Q: What is the target?

A: It is a protein from an unclassified Nocardioides that contains an RNA polymerase sigma-70 region 2 domain. The site is mostly helical, with both hydrophobic and polar side chains.

Q: The target sequence is: MSTVDASRGAKPDADLLLCLAETAPGPDRVRLERQVVRLHKMMARDIARCYVPLGVEQGRATRLALAALLRAVRTYDHSIRLDFERYATSLIQLELSRSLQSR

The starting binder, a nanobody, is: QVQLVESGGGLVQPGGSLRLSCAASGFTDNIAHVAWFRQAPGKEREGVSWLSILDGRTTYVDSVKDRFTISRHNANNTVYLQMNMLKPEDTAIYYCAALVISFRGGSLRPGNYWGQGTQVTVSS

Backbone model:
Amino acid sequence: MSTVDASRGAKPDADLLLCLAETAPGPDRVRLERQVVRLHKMMARDIARCYVPLGVEQGRATRLALAALLRAVRTYDHSIRLDFERYATSLIQLELSRSLQSR
Amino acid sequence: QVQLVESGGGLVQPGGSLRLSCAASGFTDNIAHVAWFRQAPGKEREGVSWLSILDGRTTYVDSVKDRFTISRHNANNTVYLQMNMLKPEDTAIYYCAALVISFRGGSLRPGNYWGQGTQVTVSS
Repeated sequence: MSTVDASRGAKPDADLLLCLAETAPGPDRVRLERQVVRLHKMMARDIARCYVPLGVEQGRATRLALAALLRAVRTYDHSIRLDFERYATSLIQLELSRSLQSR
Repeated sequence: QVQLVESGGGLVQPGGSLRLSCAASGFTDNIAHVAWFRQAPGKEREGVSWLSILDGRTTYVDSVKDRFTISRHNANNTVYLQMNMLKPEDTAIYYCAALVISFRGGSLRPGNYWGQGTQVTVSS
């Protein structure tokens, strides 16, 4: 019986997301948002890299992915039926998909 | 692992039509995008059309707008490129590409897959 608590504590952003949900706008909230972004930066870059062969310039793909990640951090709400990583991935993909329209 | 097979290429007269197919097999969960690219003799490979699986959005390069249509048939994991009003300038090898996103245990594993291409020749 691996405990439910151990499984819940395995996500590195879980405590940060809970803390963020309770933090009013201001410098402390900005700091928490940056920490969550940092934890998921590699994910966003890996997604962005896959859009480069589809026609998005590398620097632009990275910039759009990181901007979408920050939006995901700011809009994530525990009533959303996806975990944060899946939610963020969907926003990043939608933003990068829009960049293909300018082709 | 994902494999892509294009079919439907051939020789056609100007003004004619062809429909290209891109059949995906293997682990096809989380295909995020499918795209068609082409490479004409002496030119760099260029994107032709893109389909986002997430929201169904389609995009086309200007030179093929209103002539080409990308579509998906969910029942058989096949994406099509309907090419109408073909011109000699459309002569190229056409490639299907797919972006696959798989997500497992907190690890994101995106990958790009390409078919081997199908020749389209529009002779005047």

How should I read the results?

A: All structures and changes in binding here come from computation, not measurement. Numbering runs sequentially along each chain, with no antibody scheme. Every mutation is in the binder, and each trial is compared with the parent, the best design so far.

Q: If P110I were made, would binding to the target suffer?

A: No, predicted binding improves greatly. In CDR3, proline rests against the target's D46 and C50. Isoleucine keeps both and reaches I47, while binder I101 gains the target's Y51 and Q93. The longer hydrophobic side chain probably covers this helix better. P110I is carried forward.

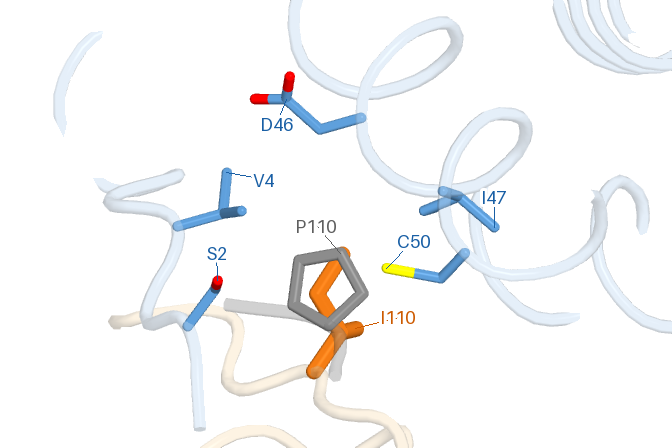
P110I near target D46, I47 and C50, with the old side chain gray, the new one orange and target residues blue. Here and below, any dashes link polar atoms that lie close in one sampled model; only those that persist from model to model count as bonds in the text.

Q: How does L108D+R109Y change affinity?

A: It probably lowers it sharply, and no reliable pose emerges. In CDR3, L108 lies against the target's I47, while R109 has no lasting contact. A charge on that greasy surface is a plausible cause, but the mutations are not separated.

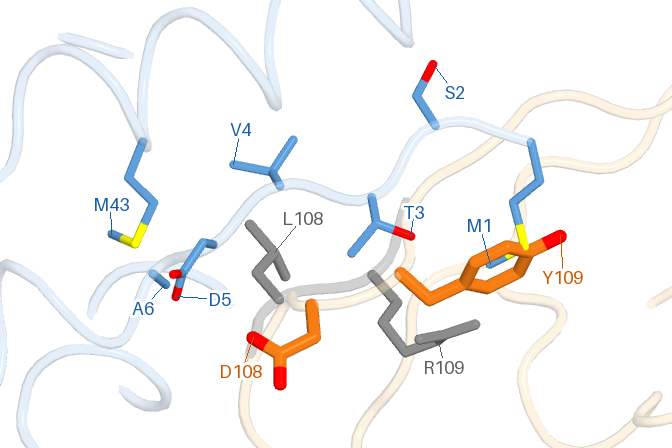
L108D+R109Y overlaid on the parent's pose, near target V4, D5, A6 and M43.

Q: Is binding gained or reduced with H33I+I110V?

A: Gained, by prediction. In CDR1, I33 gives up histidine's hydrogen bond to target Y51 and its contact with S97, but stays against Y51 and the target's L54. V110 keeps target I47 and C50 and loses D46. The pose shifts, bringing the binder's own L54 and D55 onto target L94. Better hydrophobic fit may outweigh the lost bond, though neither mutation can take the credit alone. Both enter the parent.

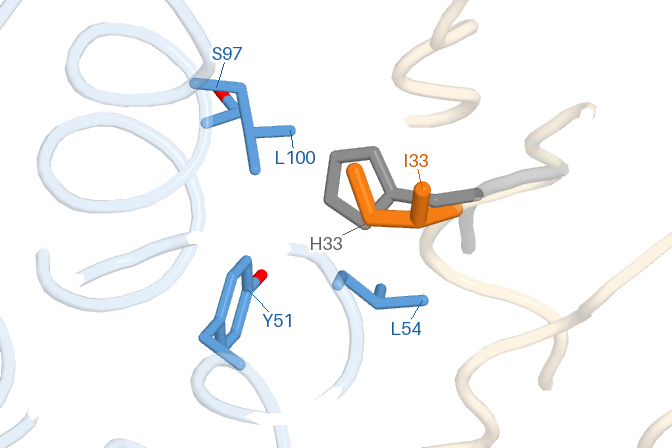
H33I beside target Y51, L54, S97 and L100.

Q: If we make N112T, do we lose affinity?

A: No, predicted affinity is kept. Both side chains at this CDR3 position hydrogen-bond to the backbone of target C50, which may be what matters. Threonine trades packing against C50 for the target's L54 and keeps P53. With no clear gain, N112 stays.

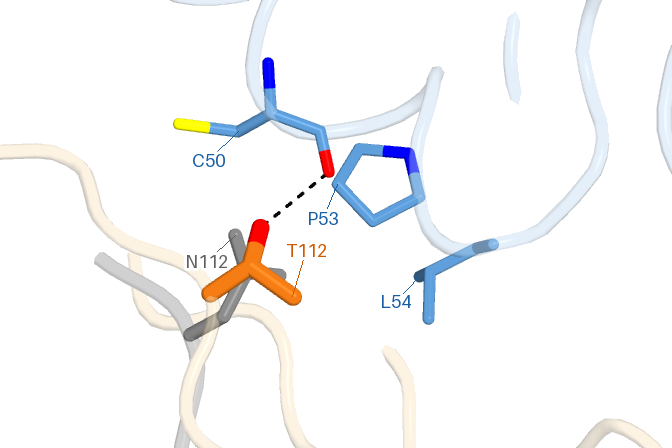
N112T beside target C50, P53 and L54.

Q: Would binding suffer if L54K were made?

A: Yes, badly in the prediction, which yields no dependable pose. The binder's L54, in CDR2, sits against target S90 and L94. Lysine probably fits poorly because it brings a charge to a leucine-to-leucine contact.

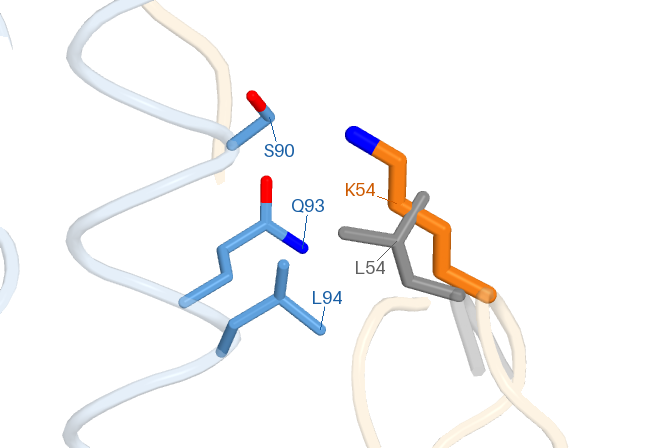
L54K overlaid on the parent's pose, near target S90, Q93 and L94.

Q: What does N30I+S52N do to affinity?

A: It probably lowers it greatly, and the binder cannot be placed with confidence. N30 in CDR1 has no stable target contact, and S52 in CDR2 only grazes target S97. Such sparse contacts do not explain the loss.

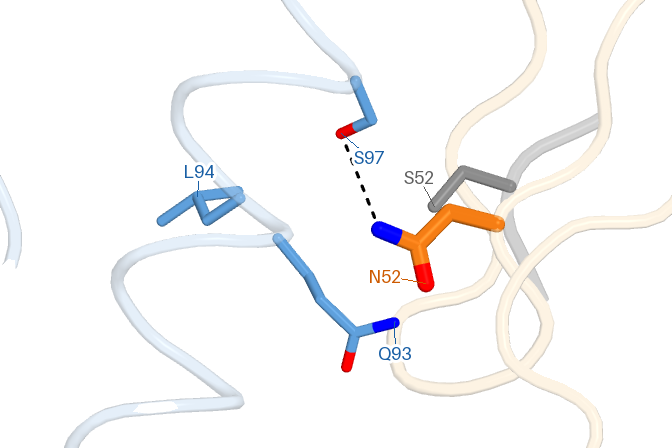
S52N near target Q93, L94 and S97.

Q: Does R57Q+L108I gain or reduce binding?

A: Predicted binding is much reduced. In CDR2, R57 lies against the target's like-charged R98, whereas Q57 contacts Q101 instead. I108 keeps target M43, loses I47 and forms a backbone hydrogen bond with A6. The binder also loses its L54 contact with target S90 and its F103 contact with E85. Removing an apparent repulsion is evidently no guarantee of improvement.

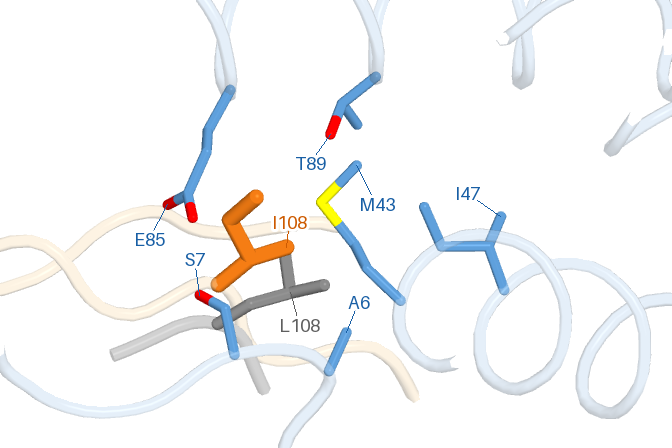
L108I near target A6, S7, M43 and I47.

Q: If we make L108I alone, do we lose affinity?

A: No, computed affinity holds. Isoleucine again leaves target I47, but touches M43 and E85, and its backbone hydrogen-bonds to A6 and S7. The exchange seems to balance out, and the parent stays. This points to R57Q, alone or in combination, as the previous trial's problem.

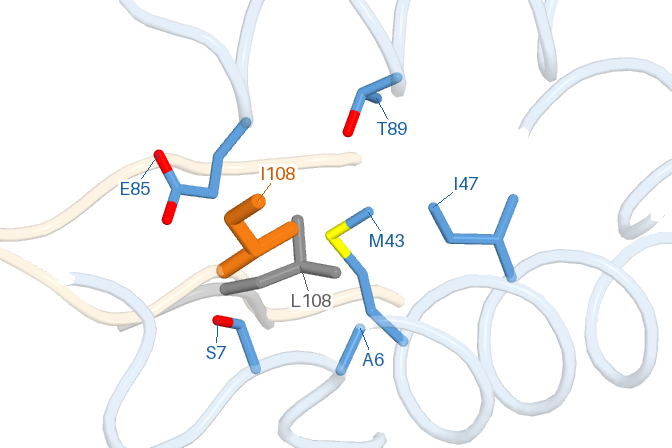
L108I with target A6, S7, M43, I47 and E85.

Q: If R109I were made, would binding suffer?

A: No, it is expected to hold steady. Neither arginine nor isoleucine makes a lasting target contact here, which probably explains the tolerance. The parent keeps R109.

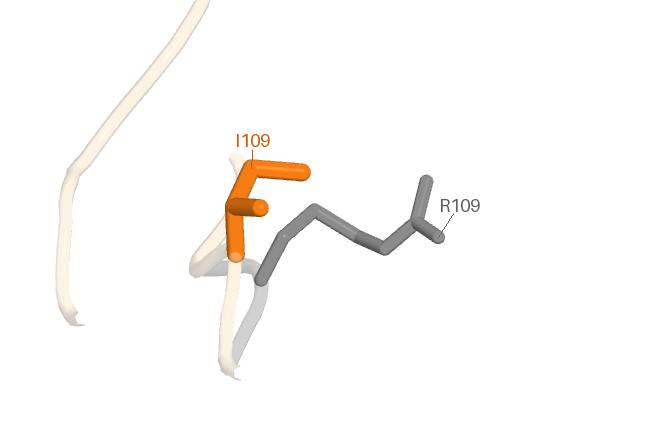
R109I, with no target residue close enough to be drawn.

Q: How does L108F change affinity?

A: It probably raises it. Phenylalanine contacts the same target residues as leucine, M43 and I47, while binder I101 gains I47 and V110 gains D46. The broad ring may fill this hydrophobic patch more fully and settle CDR3 against the helix. L108F joins the parent.

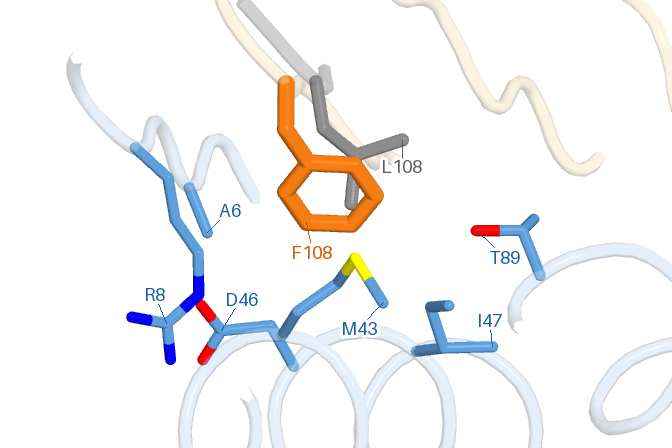
L108F near target M43, D46, I47 and T89.

Q: Is binding gained or reduced with S52N+N112T?

A: Greatly reduced in the prediction, with no trustworthy pose. In the parent, S52 skims target S97 and N112 bonds to the C50 backbone. N112T was tolerated on the previous parent, so suspicion falls on S52N.

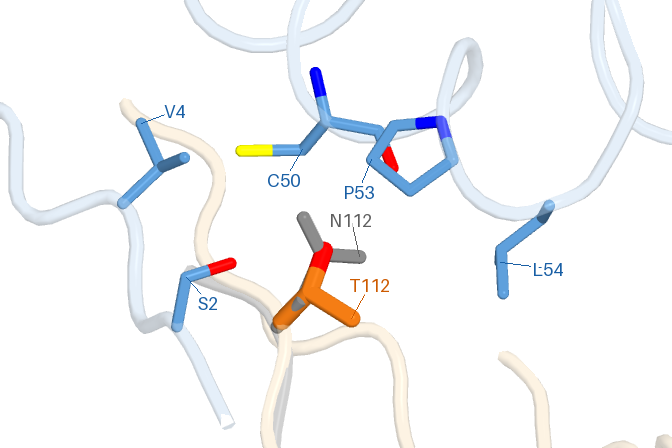
N112T overlaid on the parent's pose, near target C50, P53 and L54.

Q: If we make A32N+S52N, do we lose affinity?

A: Yes, predicted affinity falls steeply, and the pose is again uncertain. A32 in CDR1 only brushes target Q93, as S52 does S97. Both mutations enlarge small residues at the interface, so crowding is possible at either.

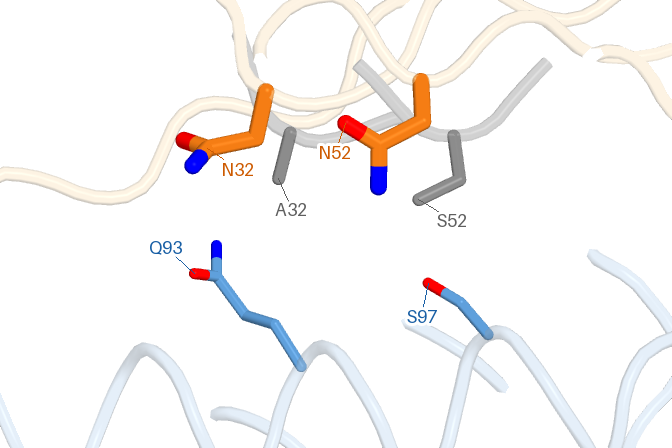
A32N+S52N near target Q93 and S97.

Q: Would binding suffer with A32N alone?

A: Yes, modelled binding suffers, though less than with the pair. Asparagine makes closer contact with target Q93 than alanine does and hydrogen-bonds to it, so the contacts do not explain the decline. Stripping water from the amide may cost more than the bond returns.

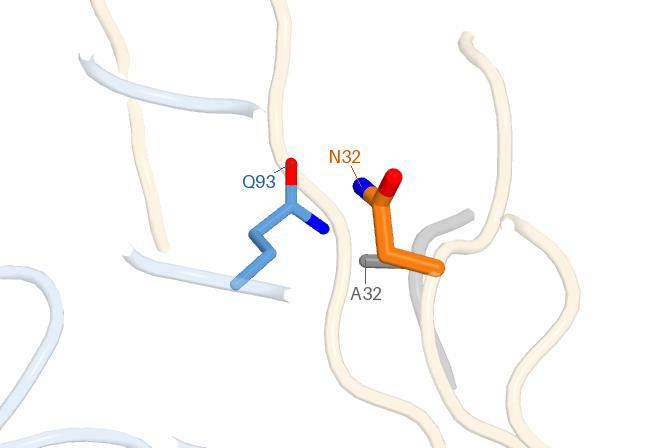
A32N beside target Q93.

Q: How does S52N by itself change affinity?

A: It probably lowers it drastically, leaving no credible pose. This mutation is therefore enough for a large predicted loss, and could account for all the pairs containing it. Serine's light touch on target S97 may conceal a space too tight for asparagine.

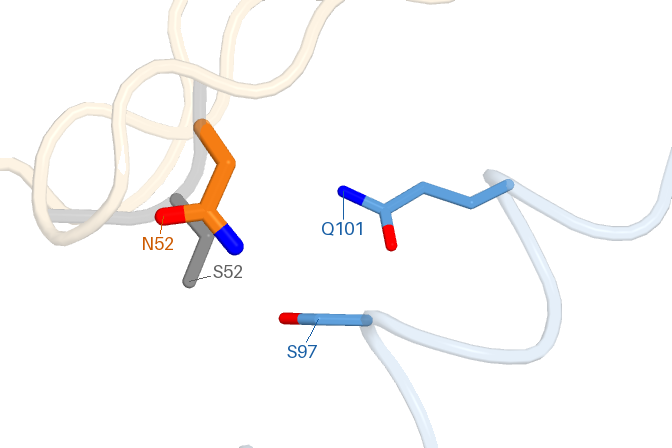
S52N near target S97 and Q101.

Q: Is binding gained or reduced with S52L?

A: Reduced, the prediction says, though less than with asparagine. Leucine makes fuller contact with target S97, but binder L54 loses target S90 and binder D55 loses L94. Extra bulk seems to disturb CDR2, whether it is polar or hydrophobic.

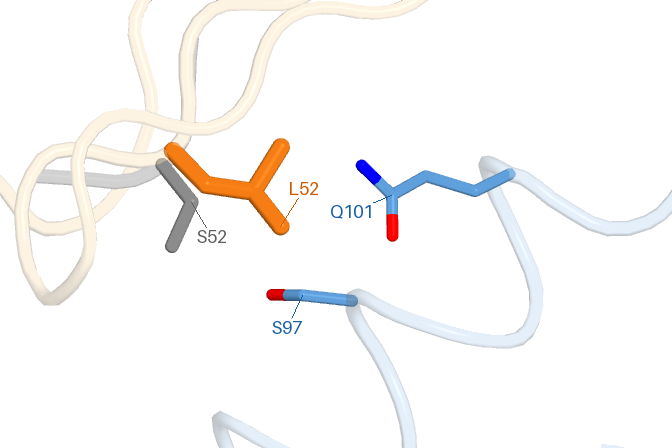
S52L near target S97 and Q101.

Q: If we make L99P+F108L, do we lose affinity?

A: Yes, expected affinity falls. In CDR3, P99 retains leucine's contacts with target C50, Y51 and L54, but L108 holds only M43, losing I47. The pose shifts, and CDR2 loses contacts with target S90 and L94. Undoing the favorable L108F probably contributes, and proline's share is unknown.

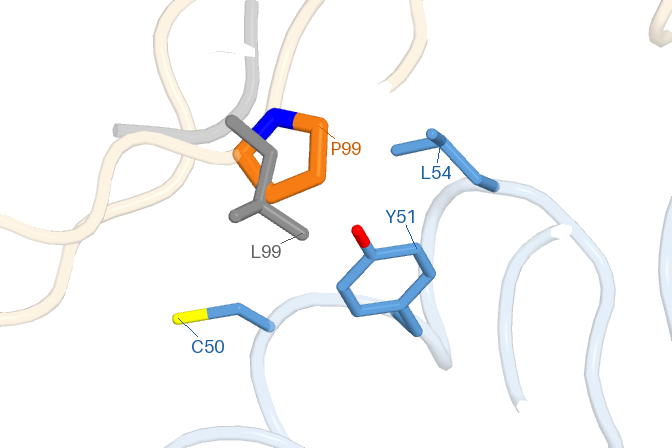
L99P beside target C50, Y51 and L54.

Q: If L99V+F108T were made, would binding suffer?

A: Yes, predicted binding suffers greatly. The shorter V99 no longer reaches the target's L54, and binder I33 loses it too. T108 gives up target M43 and I47 for a hydrogen bond to E85 and backbone bonds to A6 and S7. These polar contacts apparently cannot replace the hydrophobic ones, though the blame cannot be divided between the mutations.

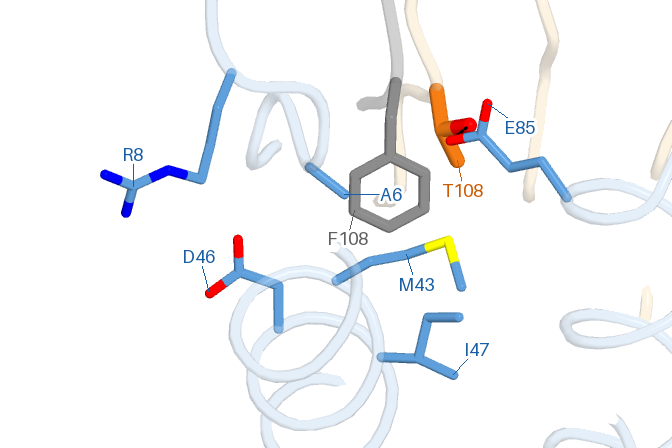
F108T near target A6, M43, I47 and E85.

Q: How does I101F change affinity?

A: It probably lowers it. Both side chains at this CDR3 position contact target I47, T89 and Q93, and binder F108 even gains T89. The contacts do not explain the result, though a rigid ring may fit this space less comfortably. I101 stays.

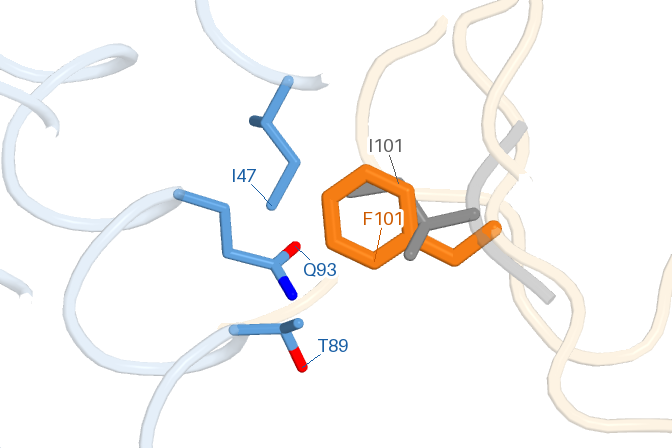
I101F among target I47, T89 and Q93.

Q: Which design is best overall?

A: The one from the L108F trial, which is predicted to bind far better than the start. It carries H33I+L108F+P110V, and its modelled interface is confident.

Its sequence is: QVQLVESGGGLVQPGGSLRLSCAASGFTDNIAIVAWFRQAPGKEREGVSWLSILDGRTTYVDSVKDRFTISRHNANNTVYLQMNMLKPEDTAIYYCAALVISFRGGSFRVGNYWGQGTQVTVSS

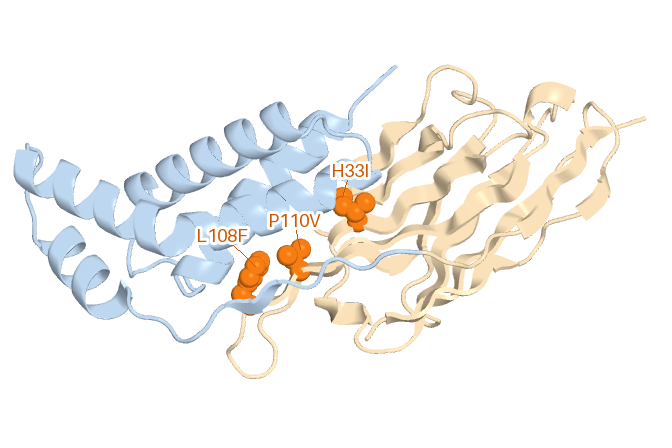
The final complex, with the target pale blue, the binder pale orange and side chains that differ from the start as orange spheres.

Q: What does this target want from a binder?

A: The predictions favor hydrophobic side chains of the right size along the helix running from target M43 to L54. On the binder, that means phenylalanine at 108 over target M43 and I47, valine or isoleucine at 110 over I47 and C50, and isoleucine rather than phenylalanine at 101. Binder I33 and L99 cover target Y51 and L54, while asparagine or threonine at 112 bonds to the C50 backbone. Binder F37, W50 and F103 also contribute contacts, but no trial varies them.

On the neighboring helix, the predictions favor leucine at binder 54 against target L94, and small residues at binder 32 and 52. They suggest keeping binder R57 despite the nearby like charge, while 109 tolerates isoleucine. They argue against enlarging 32 or 52, putting a charge at 54 and, less certainly, making 108 polar. A new hydrogen bond is not enough by itself to improve predicted binding.